Nanobody variants against Bartonella YjbR

The nanobody covered a patch of the Bartonella protein YjbR where a helical stretch lies beside a strand and loops. Methionine, alanine, tyrosine and proline gave this surface a largely nonpolar character, with charged residues scattered around them.

Target sequence: MDRADLKKELLNRFDSFASEHPDGHQKKKMNRYFVRGSGLCFAFEKNDGRAHIVDDVAAHIWCPMKVAAYVEGVKKKPYPASRLWTKTNASGKKLYGRHSGLKATKELRDIDLIRFTPLTLDEAERVIEGLKKAAEHKIT

Starting nanobody: QLQLVESGGGLVQAGGSMRLSCAASGTIEYMRVGWHRQAPGKQRELVAKILLDVTIYDDSVKGRFTISRDNTKNTVYLQMNSLKVEDTAVYYCAAIDLARGKKVYWGQGTQVTVSS

This is the structural model for those sequences.
Amino acid sequence: MDRADLKKELLNRFDSFASEHPDGHQKKKMNRYFVRGSGLCFAFEKNDGRAHIVDDVAAHIWCPMKVAAYVEGVKKKPYPASRLWTKTNASGKKLYGRHSGLKATKELRDIDLIRFTPLTLDEAERVIEGLKKAAEHKIT
Amino acid sequence: QLQLVESGGGLVQAGGSMRLSCAASGTIEYMRVGWHRQAPGKQRELVAKILLDVTIYDDSVKGRFTISRDNTKNTVYLQMNSLKVEDTAVYYCAAIDLARGKKVYWGQGTQVTVSS
Repeated sequence: MDRADLKKELLNRFDSFASEHPDGHQKKKMNRYFVRGSGLCFAFEKNDGRAHIVDDVAAHIWCPMKVAAYVEGVKKKPYPASRLWTKTNASGKKLYGRHSGLKATKELRDIDLIRFTPLTLDEAERVIEGLKKAAEHKIT
Repeated sequence: QLQLVESGGGLVQAGGSMRLSCAASGTIEYMRVGWHRQAPGKQRELVAKILLDVTIYDDSVKGRFTISRDNTKNTVYLQMNSLKVEDTAVYYCAAIDLARGKKVYWGQGTQVTVSS
């Protein structure tokens, strides 16, 4: 299964348990979701700003870091909130430090995130099951 | 190289309590840390794990055991209450660095013996 086919399958799978974020998807780059019946928000990078899904862009799923407690065997990268606003551009302005679509999404903007990069449908299903399990737990 | 040292094991009567500690040689804030146990002649099994504020327990210990962490001391704890003879095992601390994802760090284990 190539990257484009995996991303199309992920979009279909997300529709089975998640709803579009009230502020909508970020058009060509990023879809934003809530797991239905919960406050758990996640985002999916589908392309680099083109209208269609492309094979050369990896499937990235941005989740609250707690989702990683339920996910085994999937490539992941942590994005701690402590790293936000720690880098500067050439003019000395502090940068957000993550994808701009996350900056625009209040539920994901300022929390610890984990980015999963599933390469197979089996890995994608592990992330989806992790999202469902994390959504079943109440935040304390 | 992260090192984990378990402590707090020993002999305890059934119905008693015991607290295990897992001291890490470096920061564990964004690591998934877990307690495993292995009884004689049995497979090593997960007891509890913690990532940030999320805790997950094996069904056999729910309501009796509590996993917690102190990031300022780089230490994870397992509070074991209402101990049973079947809780007798060597308890191991394990940690997985989310950034690197592949390497599991293990402690050497601490013996817990529950007498009737």

All structures and binding outcomes here came from computation, and none was measured. Numbering is sequential along each chain and follows no antibody scheme. Each design was one edit to the parent, meaning the best nanobody so far, and an edit was carried forward only where stated.

The first design carried L98F in CDR3, where the leucine rested against target M65. The edit was expected to weaken the complex. No reliable binding pose emerged, so contacts could not explain the loss.

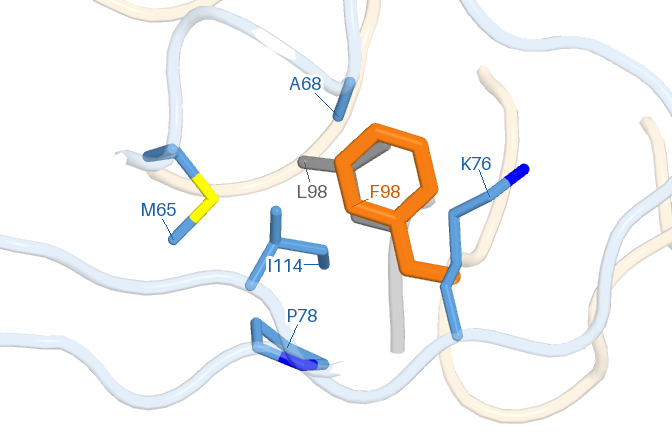
L98F near target M65, A68, K76, P78 and I114, with the old side chain gray, the new one orange and target residues blue. In every panel, a dashed line is a polar contact in that particular model; a bond that most other predictions lack is treated as absent in the text.

Y30E replaced a CDR1 tyrosine that lay against target M65, P80 and D112 and hydrogen-bonded to D112. In this binder, the edit reduced predicted binding. The pose was uncertain, but glutamate plausibly covered the nonpolar residues poorly and repelled the aspartate.

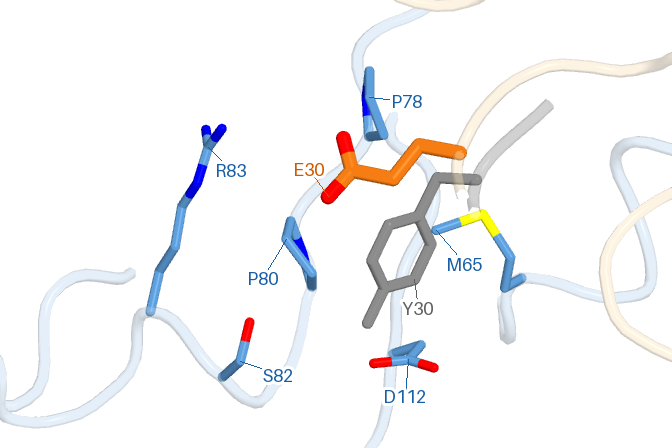
Y30E near target M65, P80, S82, R83 and D112.

Y30M exchanged the same tyrosine, with the same contacts, for methionine. The variant was predicted to associate less readily than the parent and could not be placed with confidence. A flexible nonpolar chain was apparently no substitute for a flat ring.

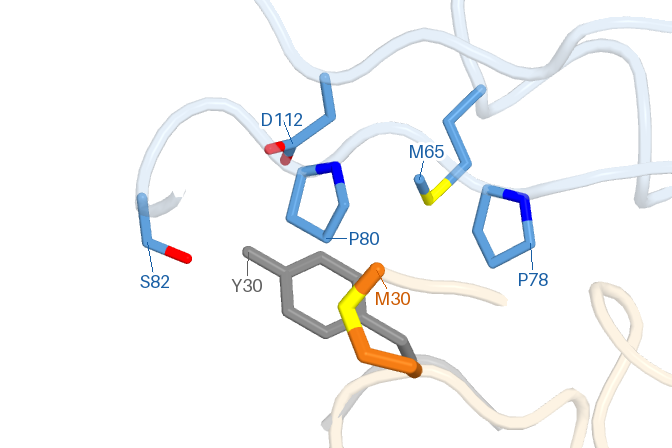
Y30M laid onto the parent's pose, near target M65, P80 and D112.

K102D reversed the charge of a CDR3 lysine that had no consistent contact with the target. This was expected to strengthen the complex greatly, and the design became the parent. D102 formed a salt bridge with target K76, while binder L98 gained contact with that lysine and binder R32 hydrogen-bonded to the backbone of target V71. Replacing a likely repulsion with an attraction may have helped seat the loop.

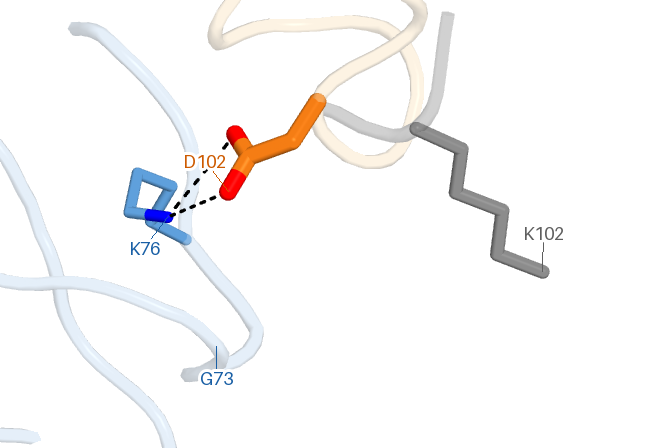
K102D near target G73 and K76.

V54L lengthened a CDR2 side chain that touched target K66, A69 and Y70. The edit boosted predicted binding and was kept. L54 traded target A69 for I139, binder L51 and L52 both met target K66, and L52 also reached target D112. Binder Y30 lost its contacts with D112, and binder R32 its bond to target V71. The broader CDR2 packing probably outweighed those losses.

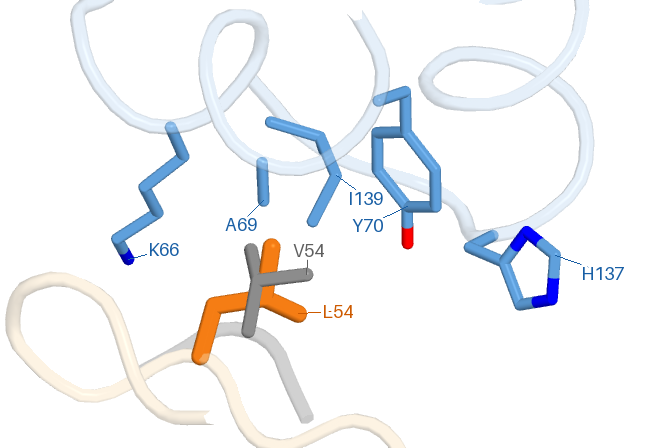
V54L near target K66, A69, Y70 and I139.

Y30V put a small branched residue in place of the tyrosine, which now lay on target M65 and P80. The variant was predicted to associate far less readily than the parent. V30 touched target P78 and P80 but missed M65, suggesting that it was too short. In CDR2, L51 picked up target M65, but L52 lost target K66 and L54 lost target I139.

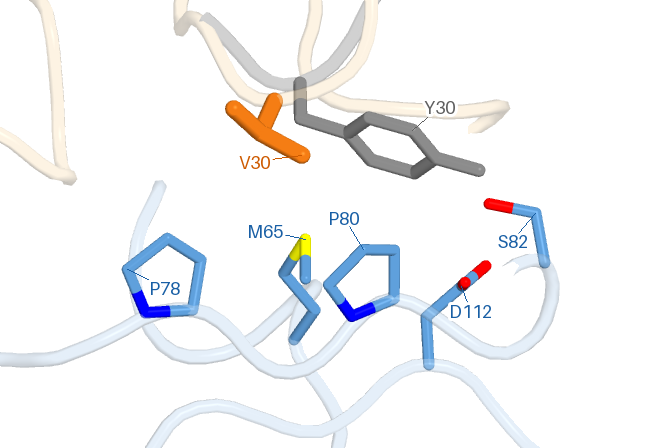
Y30V near target M65, P78 and P80.

L52W enlarged a CDR2 leucine nestled against target M65, K66 and D112. It was expected to weaken the complex severely. No dependable pose was found, though tryptophan may simply have been too bulky for the space.

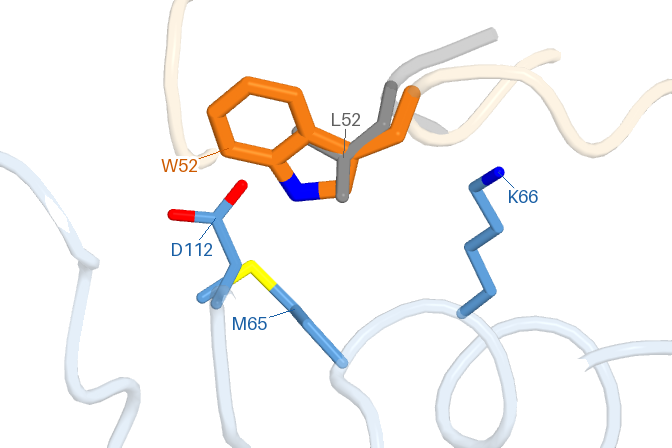
L52W laid onto the parent's pose, near target M65, K66 and D112.

L98I changed the branching of the leucine that now leaned on target K76. In this binder, the edit sharply reduced predicted binding. I98 only grazed target M65, A68, K76 and I114, although binder R32 gained packing against target E72. Branching next to the backbone probably put the same bulk where it could not pack well.

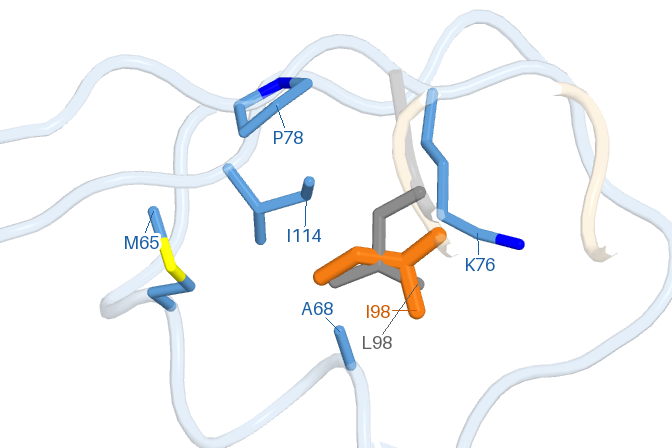
L98I near target M65, A68, K76 and I114.

L51V shortened a CDR2 leucine that covered target K66, A68 and A69. The variant was predicted to associate much less readily, and its pose was unresolved. Alanines project very little from a helix, so the binder may need a longer side chain to meet them.

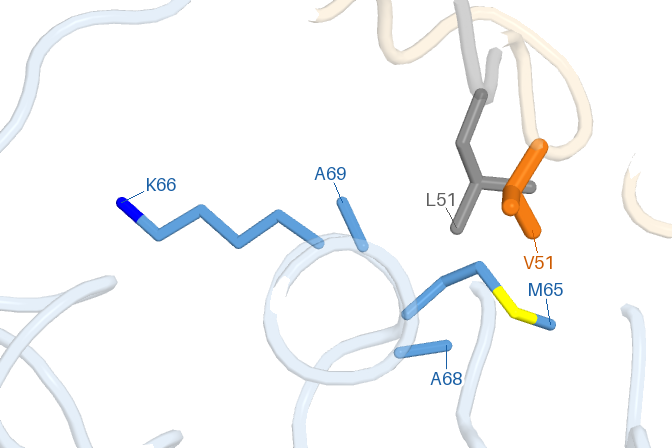
L51V near target K66, A68 and A69.

L98V trimmed the CDR3 leucine lying against target K76. This was expected to weaken the complex greatly. The model gave no trustworthy placement, but valine shares isoleucine's early branch and is smaller, so poor reach was a plausible cause.

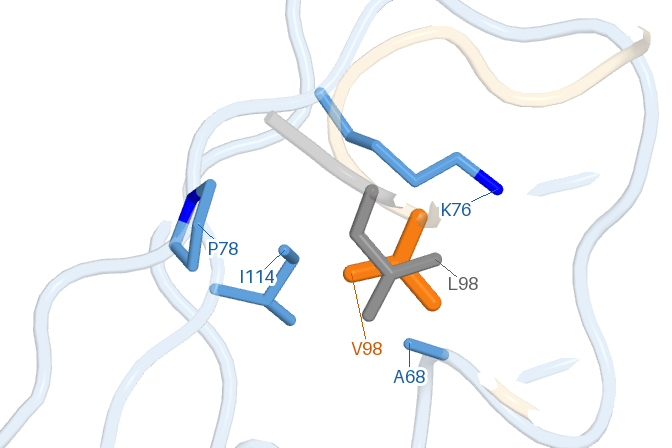
L98V near target A68, K76, P78 and I114.

Y30D swapped the ring on target M65 and P80 for a short acid. Predicted binding fell steeply, and no clear pose remained. As with glutamate, the likely costs were lost nonpolar packing and a negative charge near target D112.

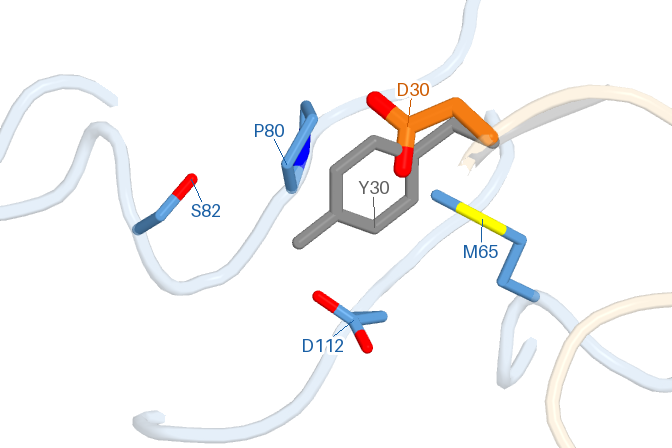
Y30D laid onto the parent's pose, near target M65, P80, S82 and D112.

L98F was then made in the parent carrying V54L/K102D, where the leucine touched target K76. The variant was predicted to associate more readily and became the new parent. F98 spanned target A68, K76, P78 and I114, and binder D102 no longer sat close to the like-charged target E72. The same edit had lowered predicted binding in the starting nanobody. Perhaps the intervening edits positioned CDR3 so that the ring fitted, although neither was tested alone with it. An edit's value can depend on the sequence around it.

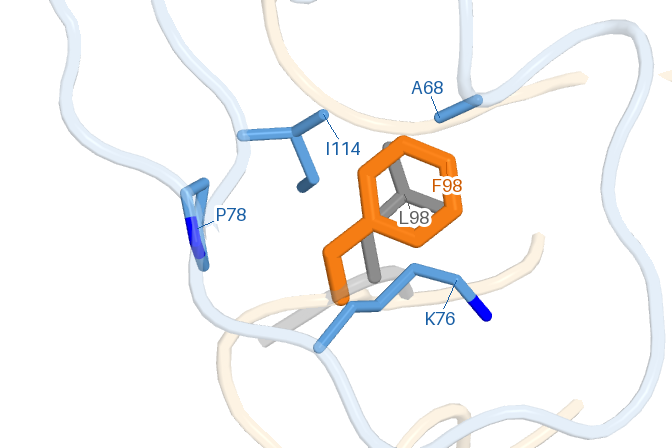
L98F near target A68, K76, P78 and I114.

Y30F removed the hydroxyl from the tyrosine, which in this parent touched target M65 and P80 and hydrogen-bonded to target S82. The edit was expected to leave the strength of the complex about unchanged, and the parent was retained. F30 kept both packing contacts without the bond, implying that the ring mattered more than the hydroxyl.

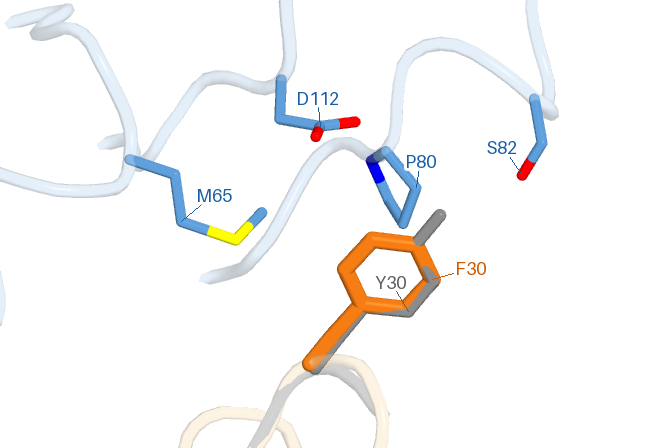
Y30F near target M65, P80, S82 and D112.

R32L replaced a CDR1 arginine that formed a salt bridge with target E72 and a hydrogen bond to the backbone of target A68. In this binder, the edit boosted predicted binding, and it was carried forward. L32 gave up both polar interactions and settled against target A69. Arginine pays a price for shedding water at an interface, so a simple nonpolar contact may have been worth more.

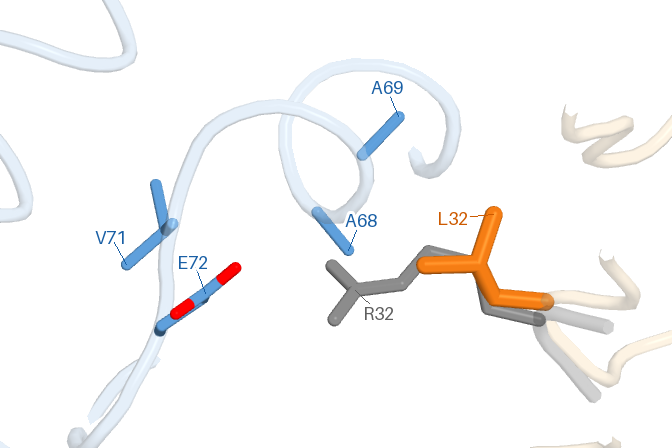
R32L near target A68, A69, V71 and E72.

F98Q put a polar amide in place of the ring spanning target A68, K76, P78 and I114. The variant was predicted to associate less readily than the parent. Q98 held on to target K76 and I114 but lost A68 and P78, probably because it lacked the ring's broad nonpolar face.

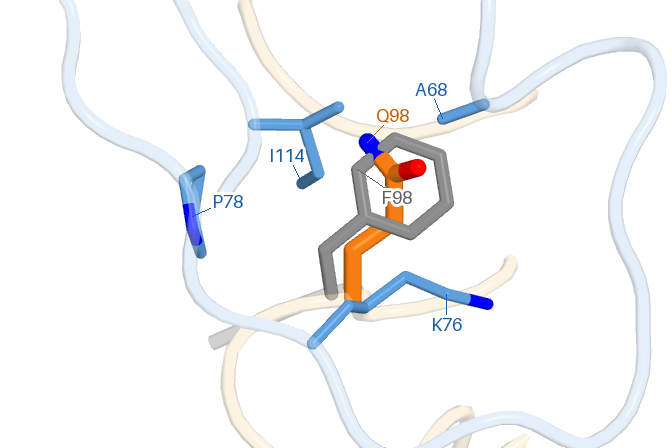
F98Q near target A68, K76, P78 and I114.

L51Q introduced the same amide where leucine covered target K66, A68 and A69. It was expected to weaken the complex greatly. Q51 touched target M65 instead, and binder Y30 lost that contact. Target K66 lost both its packing with binder L52 and its salt bridge with binder D53, while binder L54 gained target H137. A polar group seemed ill suited to the alanines, and its shift may have unsettled its neighbours.

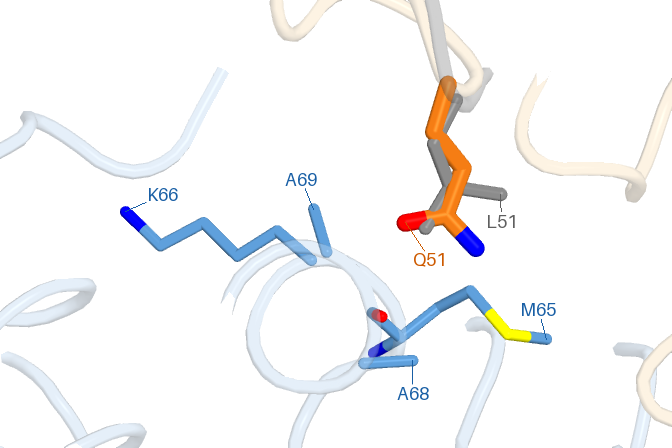
L51Q near target M65, K66, A68 and A69.

L32V shortened the leucine resting on target A69. In this binder, the edit reduced predicted binding. V32 made no lasting contact with the target, and binder Y30 lost its hydrogen bond to target S82. Valine was probably too short to reach the helix.

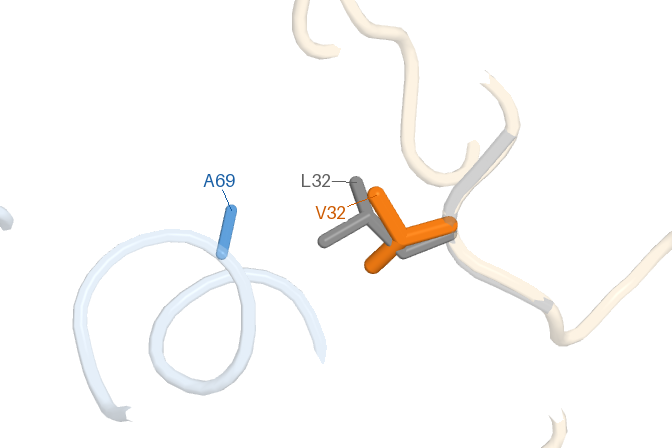
L32V near target A69.

The best design overall was R32L/V54L/L98F/K102D, which had a confidently modelled interface and was predicted to bind far better than the starting nanobody.

Final nanobody: QLQLVESGGGLVQAGGSMRLSCAASGTIEYMLVGWHRQAPGKQRELVAKILLDLTIYDDSVKGRFTISRDNTKNTVYLQMNSLKVEDTAVYYCAAIDFARGDKVYWGQGTQVTVSS

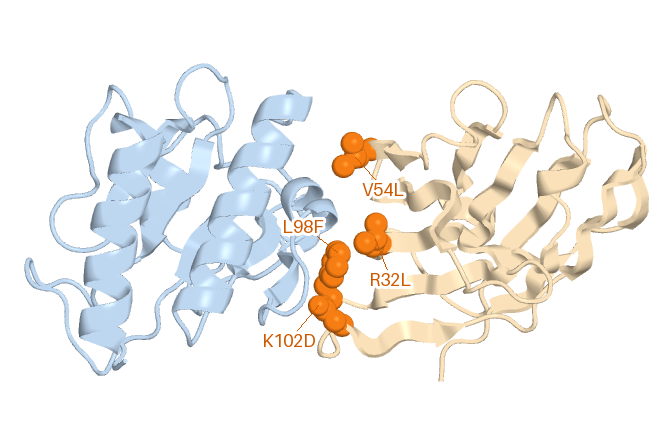
The whole final complex, with the target pale blue, the binder pale orange and the side chains of R32L/V54L/L98F/K102D as orange spheres.

The predictions favored a binder that covers this surface with well-fitted nonpolar side chains and answers the target's lysines with acids. On the target's helical stretch, that meant leucines at binder positions 32, 51, 52 and 54, alongside binder I56 on target Y70. Binder position 30 called for an aromatic ring, either tyrosine or phenylalanine, over target M65 and P80. Aspartate at binder position 102, facing target K76, gave the one large predicted gain, and the unedited binder D53 made a similar pair with target K66. Phenylalanine was preferred at binder position 98, but only in the designs carrying V54L/K102D.

The predictions disfavored valine at binder positions 30, 32, 51 and 98, isoleucine at 98, tryptophan at 52, glutamine at 51 or 98, and acids or methionine at 30. Being nonpolar was not enough for this target: a side chain also seemed to need the length and shape to meet the surface without crowding it.